# Reading a tyrosine-rich surface, one mutation at a time

The target is the C-deglycosylation enzyme beta subunit from Spirosomataceae, or possibly a single domain of it. The binder is a 68-residue minibinder. Every structure and every outcome below is computed; none has been measured in a laboratory.

Target sequence: MYEKYMIVPERAKKTEKGFEIGARLPYYRGVSLSMVEEIEVSLDGETLPQSDVAITVHGNTYNLEQRENETDDRWEMGEVATLSVAKAGDLSAGEHTIGLKINLRIGYMPFPSIRVFEKKVNF

Starting binder sequence: SPIFEEDRRMAREIQSEEDIREALRGLERLHRRVRREVARTGDLGLFPQFMEVVDMVMEAAVEVMDAQ

The two are predicted to dock like this:
């Protein structure tokens, strides 16, 4: 299943505000960021607020509100975006379990395009 | 459904970047055909079947790119 490629562990790292992971678009055509209905990230079973997740494509970083309104910049097929997650507290070094849900609004589809996966990553 | 067979075969045969590009063009054509068939027949089950072929192509594409 393609979902196993959604989480790109090579980009996992700790940041000043929390952590980052890589995410691969789960669709064969590029989408505008406004077509991305949800990006839900969990860390070791804890679902983090979607308002605390930002996506970076082409060097441009968009928080939830900015992403919802961005009709021009795109997440392309095969492109690995960076997801930056704000999380207070210490993040231990080593292995953690990342969950990722990506919900795409594909207008001609009668149901949402939702993909979910969990993968172990190292920080 | 027989309308997916050609693109399933293309997906299984992906071995190069050229194959990936051809398969992606095939998905564009298949997508249009699926939309026409749904409009004609009302068979919404064609969309999940289309997504299965999309998954085959995307998986093969990542495998080829990672091997390089």
């Amino acid at each position: 299943m393609y979902e196993k490629y959604m989480i790109v562990p090579e980009r996992a790292k700790k940041t000043e505000k929390g952590f980052e992971i890589g995410a691969r678009l789960p669709y064969y055509r590029g989408v505008s960021l406004s077509m991305v209905e949800e990006i839900e990230v969990s860390l070791d079973g804890e679902t983090l607020p979607q308002s605390d997740v930002a996506i970076t494509v082409h060097g441009n970083t968009y928080n939830l509100e900015q992403r919802e309104n961005e009709t021009d910049d795109r997440w392309e097929m095969g492109e690995v975006a960076t997801l930056s997650v704000a999380k207070a507290g210490d993040l231990s070094a080593g292995e953690h379990t990342i969950g990722l849900k990506i919900n795409l609004r594909i207008g001609y589809m009668p149901f949402p395009s939702i993909r979910v996966f969990e993968k172990k990553v190292n920080f | 459904s027989p309308i997916f067979e050609e693109d399933r075969r293309m997906a299984r045969e992906i071995q190069s970047e050229e194959d990936i590009r051809e398969a992606l063009r095939g998905l564009e054509r298949l997508h249009r055909r699926v939309r026409r068939e749904v409009a004609r027949t009302g068979d919404l089950g064609l969309f999940p079947q289309f997504m299965e072929v999309v998954d085959m192509v995307m998986e093969a594409a990542v495998e080829v790119m990672d091997a390089q």

In the starting model, two binder helices lie against the target. Helix 2 runs past target loop residues Y28 and R29, with L24, L27 and E28 near them and H31 and R35 reaching Y108. Helix 3 makes the longer contact. F47 sits on M109, P110 and F111; F50 and V54 on Y28; and M58 among Y2, P26, Y27, Y28 and M77. Further along, D55 forms a salt bridge with R115, while E59, V62 and E63 meet the target's first helix around Y2 and Y5. The surface is rich in aromatic rings, with a few charges between them.

Each step changes the current lead, which is replaced only when a variant is predicted to be better.

## 1. L24->D

L24, on helix 2, rests its greasy side chain on Y28. The mutation puts a short, negatively charged one there. With L24->D in place, the target is predicted to be engaged worse than by the starting design, which remains the current lead. D24 gains a salt bridge with R29 but loses the packing on Y28. Probably the new charge pair doesn't repay the lost hydrophobic contact.

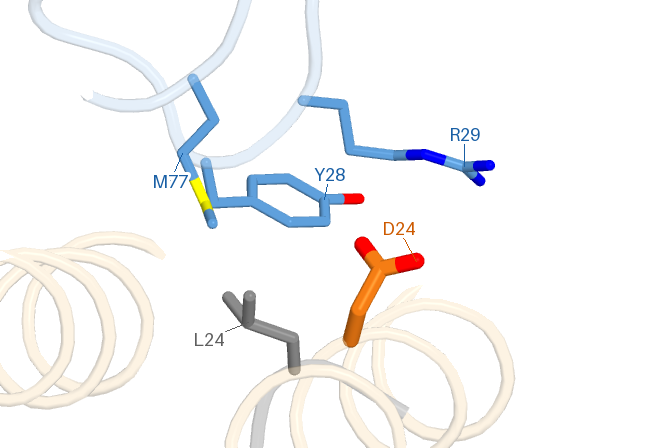
L24->D near target residues Y28, R29 and M77, with the old side chain in gray, the new one in orange and the target in blue. Dashes in these pictures mark polar contacts in a single prediction; the discussion ignores those that don't recur across predictions.

## 2. M58->Y

M58, on helix 3, touches five target residues: Y2, P26, Y27, Y28 and M77. Tyrosine is bulkier and more rigid. The M58->Y variant's predicted affinity probably sinks below that of the current lead, so M58 stays. Y58 picks up Y5 and a hydrogen bond to the backbone of L25, but loses P26 and Y28. Elsewhere E59 gains polar contacts with K4 and Y5, while H31 loses its hydrogen bond to Y28 and F47 its contact with M109. A stiff ring may fit this crowded pocket less well than a flexible chain.

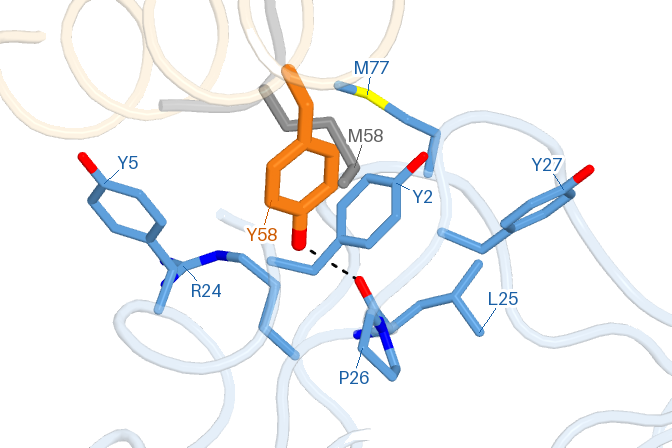
M58->Y among target residues Y2, Y5, L25, Y27 and M77.

## 3. D55->Q

D55, on helix 3, pairs its negative charge with R115 and packs on Y2, despite sitting close to the like-charged E3. Glutamine is polar but neutral. With D55->Q installed, the binder is expected to prove far inferior, and the mutation is dropped. The model no longer places this residue reliably, so there are no new contacts to read. Losing the charge that answers R115 is a plausible cause.

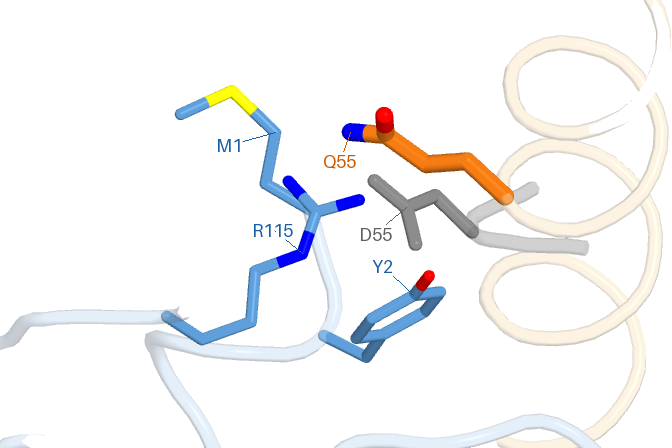
D55->Q beside target residues M1, Y2 and R115.

## 4. Q15->R

Q15 lies in a loop and has no steady contact with the target. Arginine adds length and a positive charge. Predicted affinity class for Q15->R: essentially unaltered. The current lead stays as it was. R15 finds no steady contact either, which fits a position too remote to matter much.

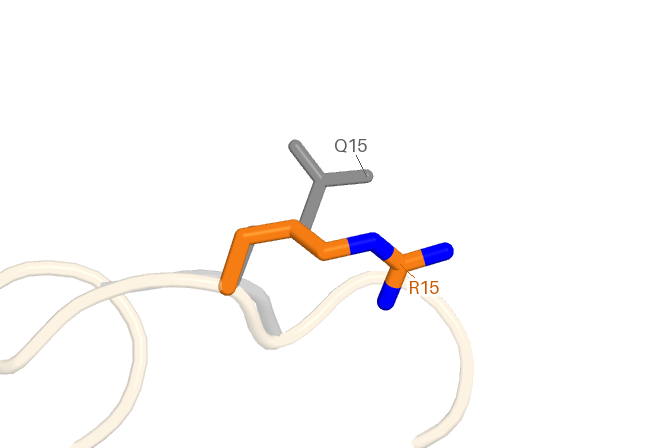
Q15->R, with no target residue close enough to be drawn.

## 5. V54->A

V54, on helix 3, packs on Y28. Alanine keeps the surface nonpolar but trims the side chain. If the binder is edited by V54->A, it is predicted to bind the target more strongly, and A54 joins the current lead. The smaller residue still touches Y28, and E63 now packs on Y5 as well. Perhaps the trim eases a tight spot against the tyrosine, though the contacts barely change.

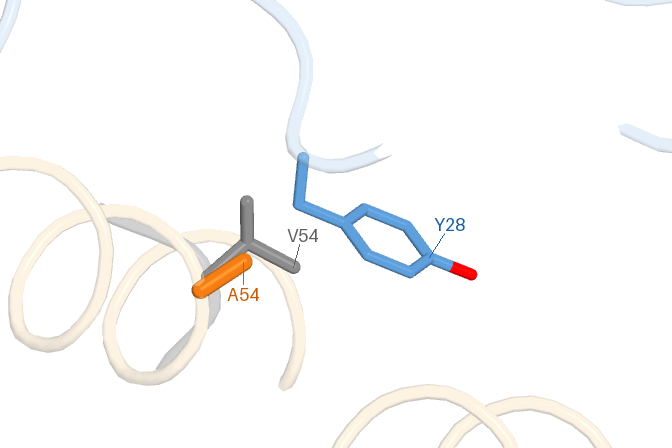
V54->A against target residue Y28.

## 6. D55->E

Back to D55, with its salt bridge to R115 and its packing on Y2. Glutamate keeps the charge on a longer arm. Predicted binding to the target, given D55->E, drops, and D55 is retained. E55 keeps the salt bridge and still sits near E3, but its packing on Y2 is gone, as is R35's on Y108. Charge alone seems not to be enough here; length appears to count too.

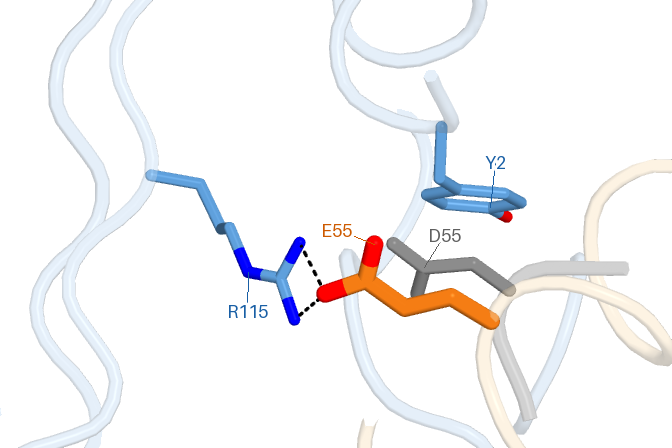
D55->E beside target residues Y2 and R115.

## 7. V62->I

V62, late in helix 3, packs on Y2, Y5 and R24. Isoleucine is the same kind of side chain, slightly larger. With V62->I in place, the target is predicted to be engaged about as well as by the current lead, which is left unchanged. I62 keeps Y5 and R24 but loses Y2, while L44 gains a contact with P110. So similar a side chain would be expected to change little.

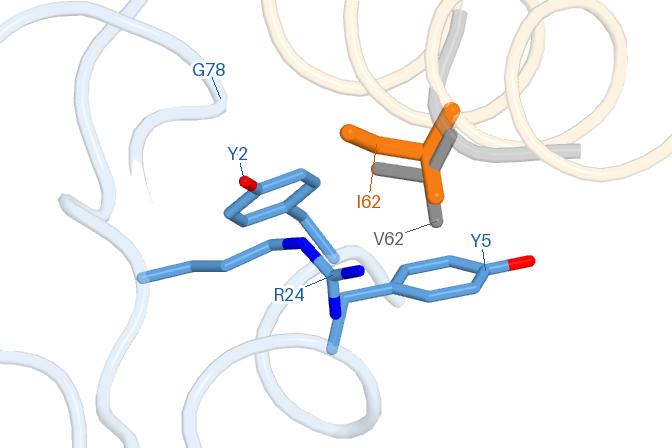
V62->I near target residues Y2, Y5, R24 and G78.

## 8. L24->F

In the current lead, L24 leans on M77. Phenylalanine offers a larger, aromatic surface. The L24->F variant's predicted affinity probably stays level with the current lead, and L24 remains. F24 touches both Y28 and M77, and L44 again meets P110. The extra contact brings no predicted gain, and the model gives no clear reason why.

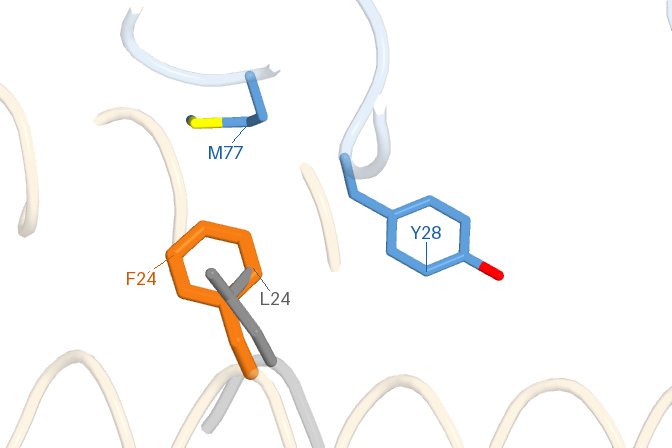
L24->F near target residues Y28 and M77.

## 9. M58->F

M58 now contacts Y2, Y27, Y28 and M77. Phenylalanine is nonpolar like methionine, but its ring is rigid. With M58->F installed, the binder is expected to prove far inferior, and M58 stays. The model offers no dependable placement for F58. As with tyrosine, a ring seems a poor stand-in for methionine's flexible chain.

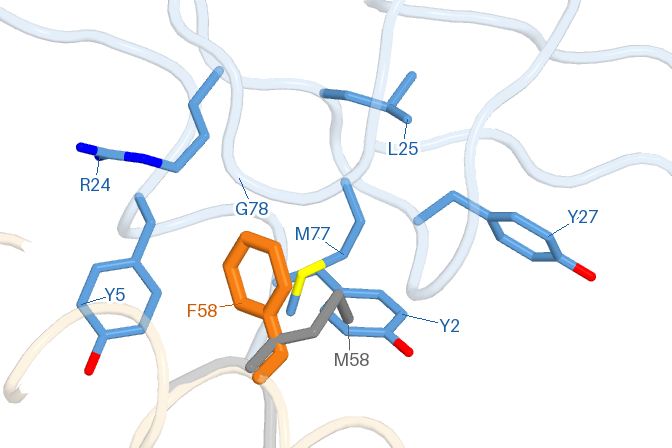
M58->F among target residues Y2, Y5, Y27 and M77.

## 10. E28->R

E28, on helix 2, packs on R29 of the target and forms a salt bridge with it. Arginine reverses the charge, setting positive beside positive. Predicted affinity class for E28->R: improved. R28 joins A54 in the current lead. It still packs on R29, but the salt bridge has given way to two like charges close together. These contacts don't explain the gain; if anything, they would suggest the opposite.

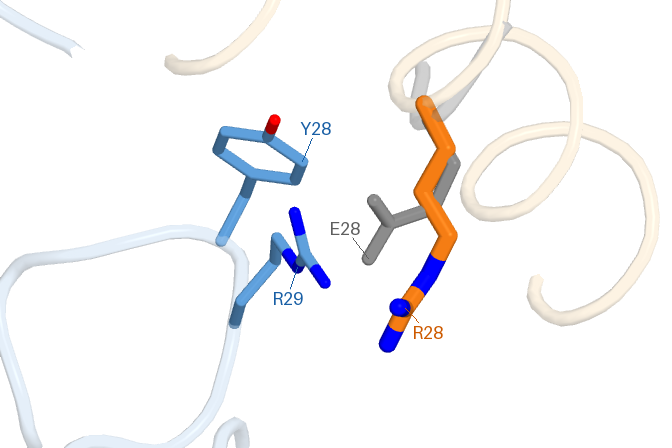
E28->R facing target residues Y28 and R29.

## 11. V62->Y

V62 packs on Y5 and R24. Tyrosine is much larger and carries a hydroxyl group. If the current lead is edited by V62->Y, it is predicted to bind the target less strongly, so V62 stays. Y62 adds contacts with M77 and G78 and hydrogen bonds to the backbone of L25 and G78. Meanwhile A54 loses Y28, and E59 loses its hydrogen bond to Y2's backbone and its packing on Y5. The bulk may disturb its neighbors more than its own contacts repay.

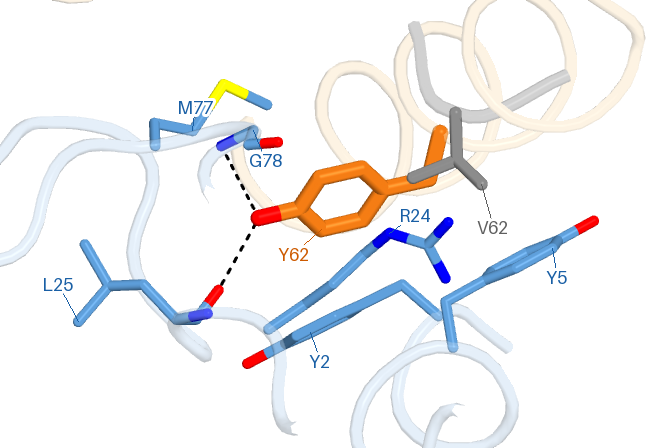
V62->Y near target residues Y5, R24, L25, M77 and G78.

## 12. M58->V

M58 still spans Y2, Y27, Y28 and M77. Valine is nonpolar too, but shorter and branched. Predicted binding to the target, given M58->V, drops sharply, and the current lead keeps M58. V58 loses Y27, H31 loses its packing on Y28, and E63 its packing on Y5; A61 gains M77. Valine is probably too short to fill methionine's place.

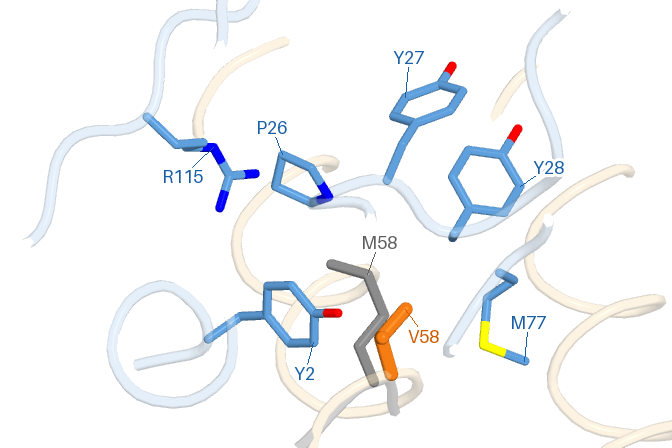
M58->V among target residues Y2, Y27, Y28 and M77.

## 13. L24->A and A61->E

This step makes two mutations. L24 lightly touches Y28 and M77, and A61, on helix 3, grazes M77. The first change shortens a greasy side chain; the second introduces a negative charge. With both in place, the target is predicted to be engaged far worse than by the current lead, and neither is kept. A24 has no steady contact, while E61 packs on M77. M58 loses M77, and E63 loses Y5. Lost greasy contact and a charge beside methionine could each contribute, but the pair can't be separated.

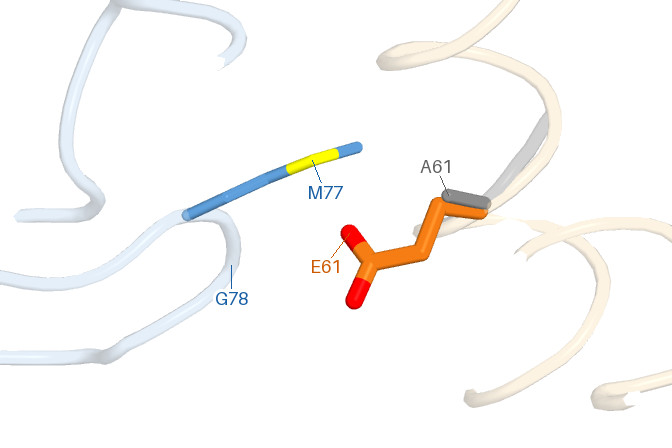
A61->E, one of this step's two mutations, near target residues M77 and G78.

## 14. V62->W

V62 again packs on Y5 and R24. Tryptophan is the largest side chain available. The V62->W variant's predicted affinity probably sinks far below the current lead, which keeps V62. W62 gains Y2, including a hydrogen bond, and G78. But D55 loses its packing on Y2, and E59 its hydrogen bond to Y2's backbone. The large ring system may be crowding the contacts around Y2.

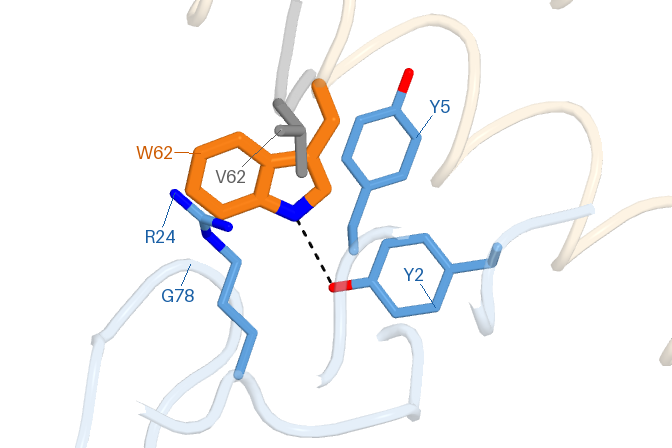
V62->W near target residues Y2, Y5, R24 and G78.

## 15. L27->M

L27, on helix 2, packs on Y28. Methionine is also nonpolar, but more flexible. With L27->M installed, the binder is expected to prove inferior, and L27 stays. M27 still packs on Y28, so the contacts don't explain the loss.

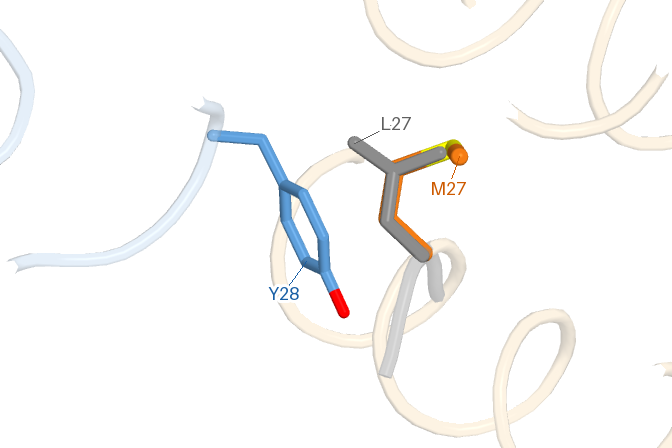
L27->M against target residue Y28.

## 16. F50->I

F50, on helix 3, sets an aromatic ring against Y28. Isoleucine is greasy but has no ring. Predicted affinity class for F50->I: compromised. F50 remains in the current lead. I50 only grazes Y28. M51 moves onto that tyrosine, but H31 loses it altogether, and R35 loses Y108. An aromatic partner probably covers Y28 better.

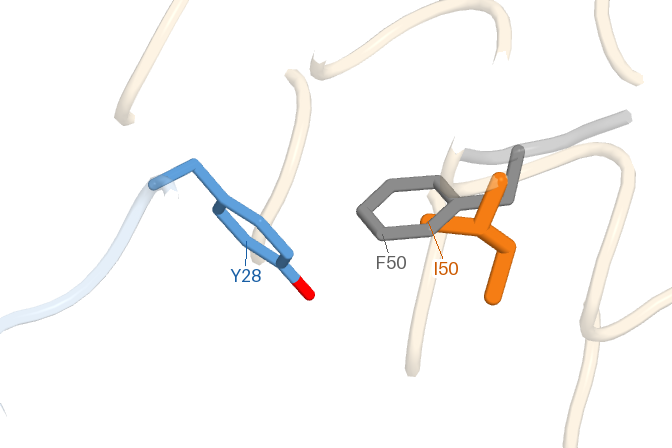
F50->I against target residue Y28.

## 17. F47->L and A61->M

Two mutations again. F47 packs on M109, P110 and F111, and A61 grazes M77. Leucine removes a ring; methionine adds length. If the current lead takes both, it is predicted to bind the target less strongly, so neither is carried forward. L47 keeps all three neighbors and M61 packs more fully on M77, but M51 loses M109. Losing the ring at 47 may matter, though the pairing leaves that open.

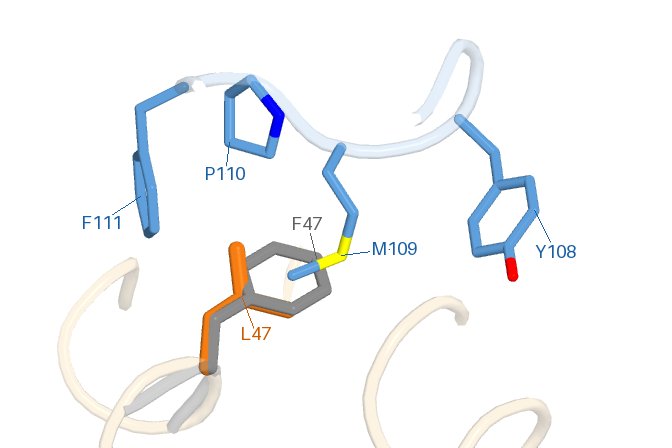
F47->L, one of this step's two mutations, near target residues Y108, M109, P110 and F111.

## 18. L24->I and R28->K

Both mutations are on helix 2. L24 brushes Y28 and M77; R28 packs on R29 with a like charge. Each swap is conservative, greasy for greasy and positive for positive. Predicted binding to the target, given L24->I and R28->K together, rises, and both join A54 in the current lead. I24 and K28 repeat the old contacts, while H31 loses its packing on Y28. The contacts explain neither the gain nor which mutation brings it.

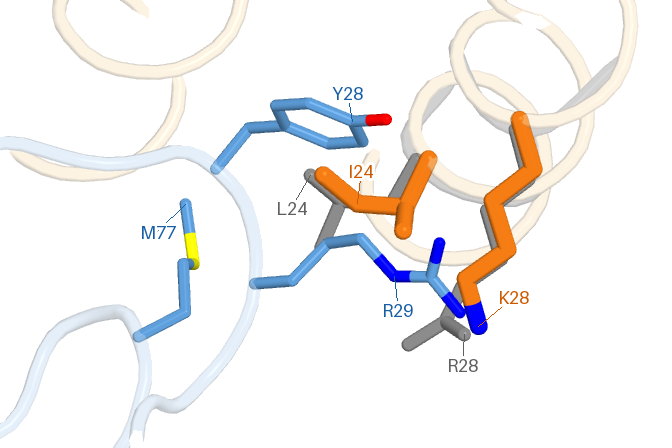
L24->I and R28->K near target residues Y28, R29 and M77.

## 19. D55->N and E59->Y

D55 holds R115 and packs on Y2. E59 hydrogen-bonds to the backbone of M1 and Y2 and packs on M1, Y2 and Y5. This step removes both negative charges. With the two mutations in place, the target is predicted to be engaged far worse than by the current lead, which stands. Neither new residue is placed reliably. Lost charge is a likely factor, but the shares of the two changes can't be told apart.

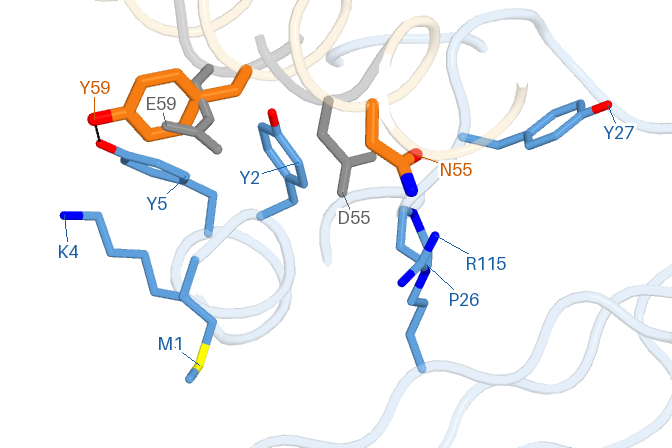
D55->N and E59->Y near target residues M1, Y2, Y5 and R115.

## The final design

The best design is the lead from step 18: the starting sequence with L24->I, E28->K and V54->A. It is predicted to bind far better than the start.

Final binder sequence: SPIFEEDRRMAREIQSEEDIREAIRGLKRLHRRVRREVARTGDLGLFPQFMEVADMVMEAAVEVMDAQ

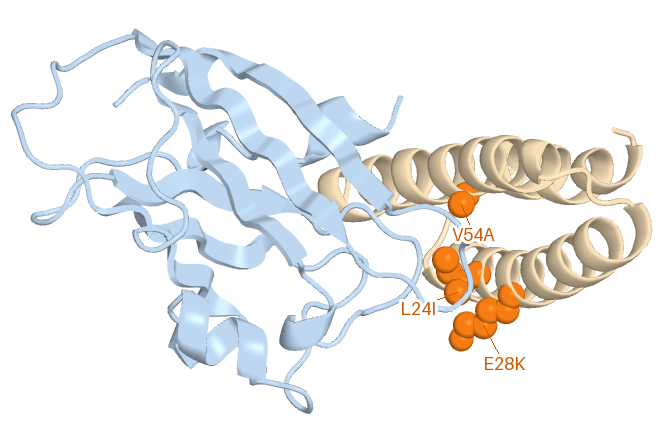
The whole final complex, with the target in pale blue, the binder in pale orange and the three changed side chains as orange spheres.

## What this target wants from a binder

The predictions favor a helix 3 that meets the target's tyrosines with well-fitted nonpolar side chains and places its negative charges precisely.

Position 58 wants methionine: tyrosine, phenylalanine and valine all fare worse, which points to a long, flexible side chain. Position 55 wants aspartate, with both its charge and its short length, to meet R115 and Y2. Position 62 suits valine or isoleucine, and larger aromatics are best avoided even when they add contacts. Position 50 favors phenylalanine over isoleucine against Y28, while position 54 favors small alanine.

On helix 2, position 27 prefers leucine to methionine. Position 24 tolerates leucine or phenylalanine, and isoleucine appears in the best design, but aspartate is disfavored. Position 28 favors a positive charge, despite R29 nearby and for no visible reason.

Some lessons stay tentative because mutations came in pairs: keeping phenylalanine at 47, glutamate at 59 and alanine at 61. The broadest caution is that counting contacts misleads here. Tryptophan at 62 gains several and is still predicted to do far worse.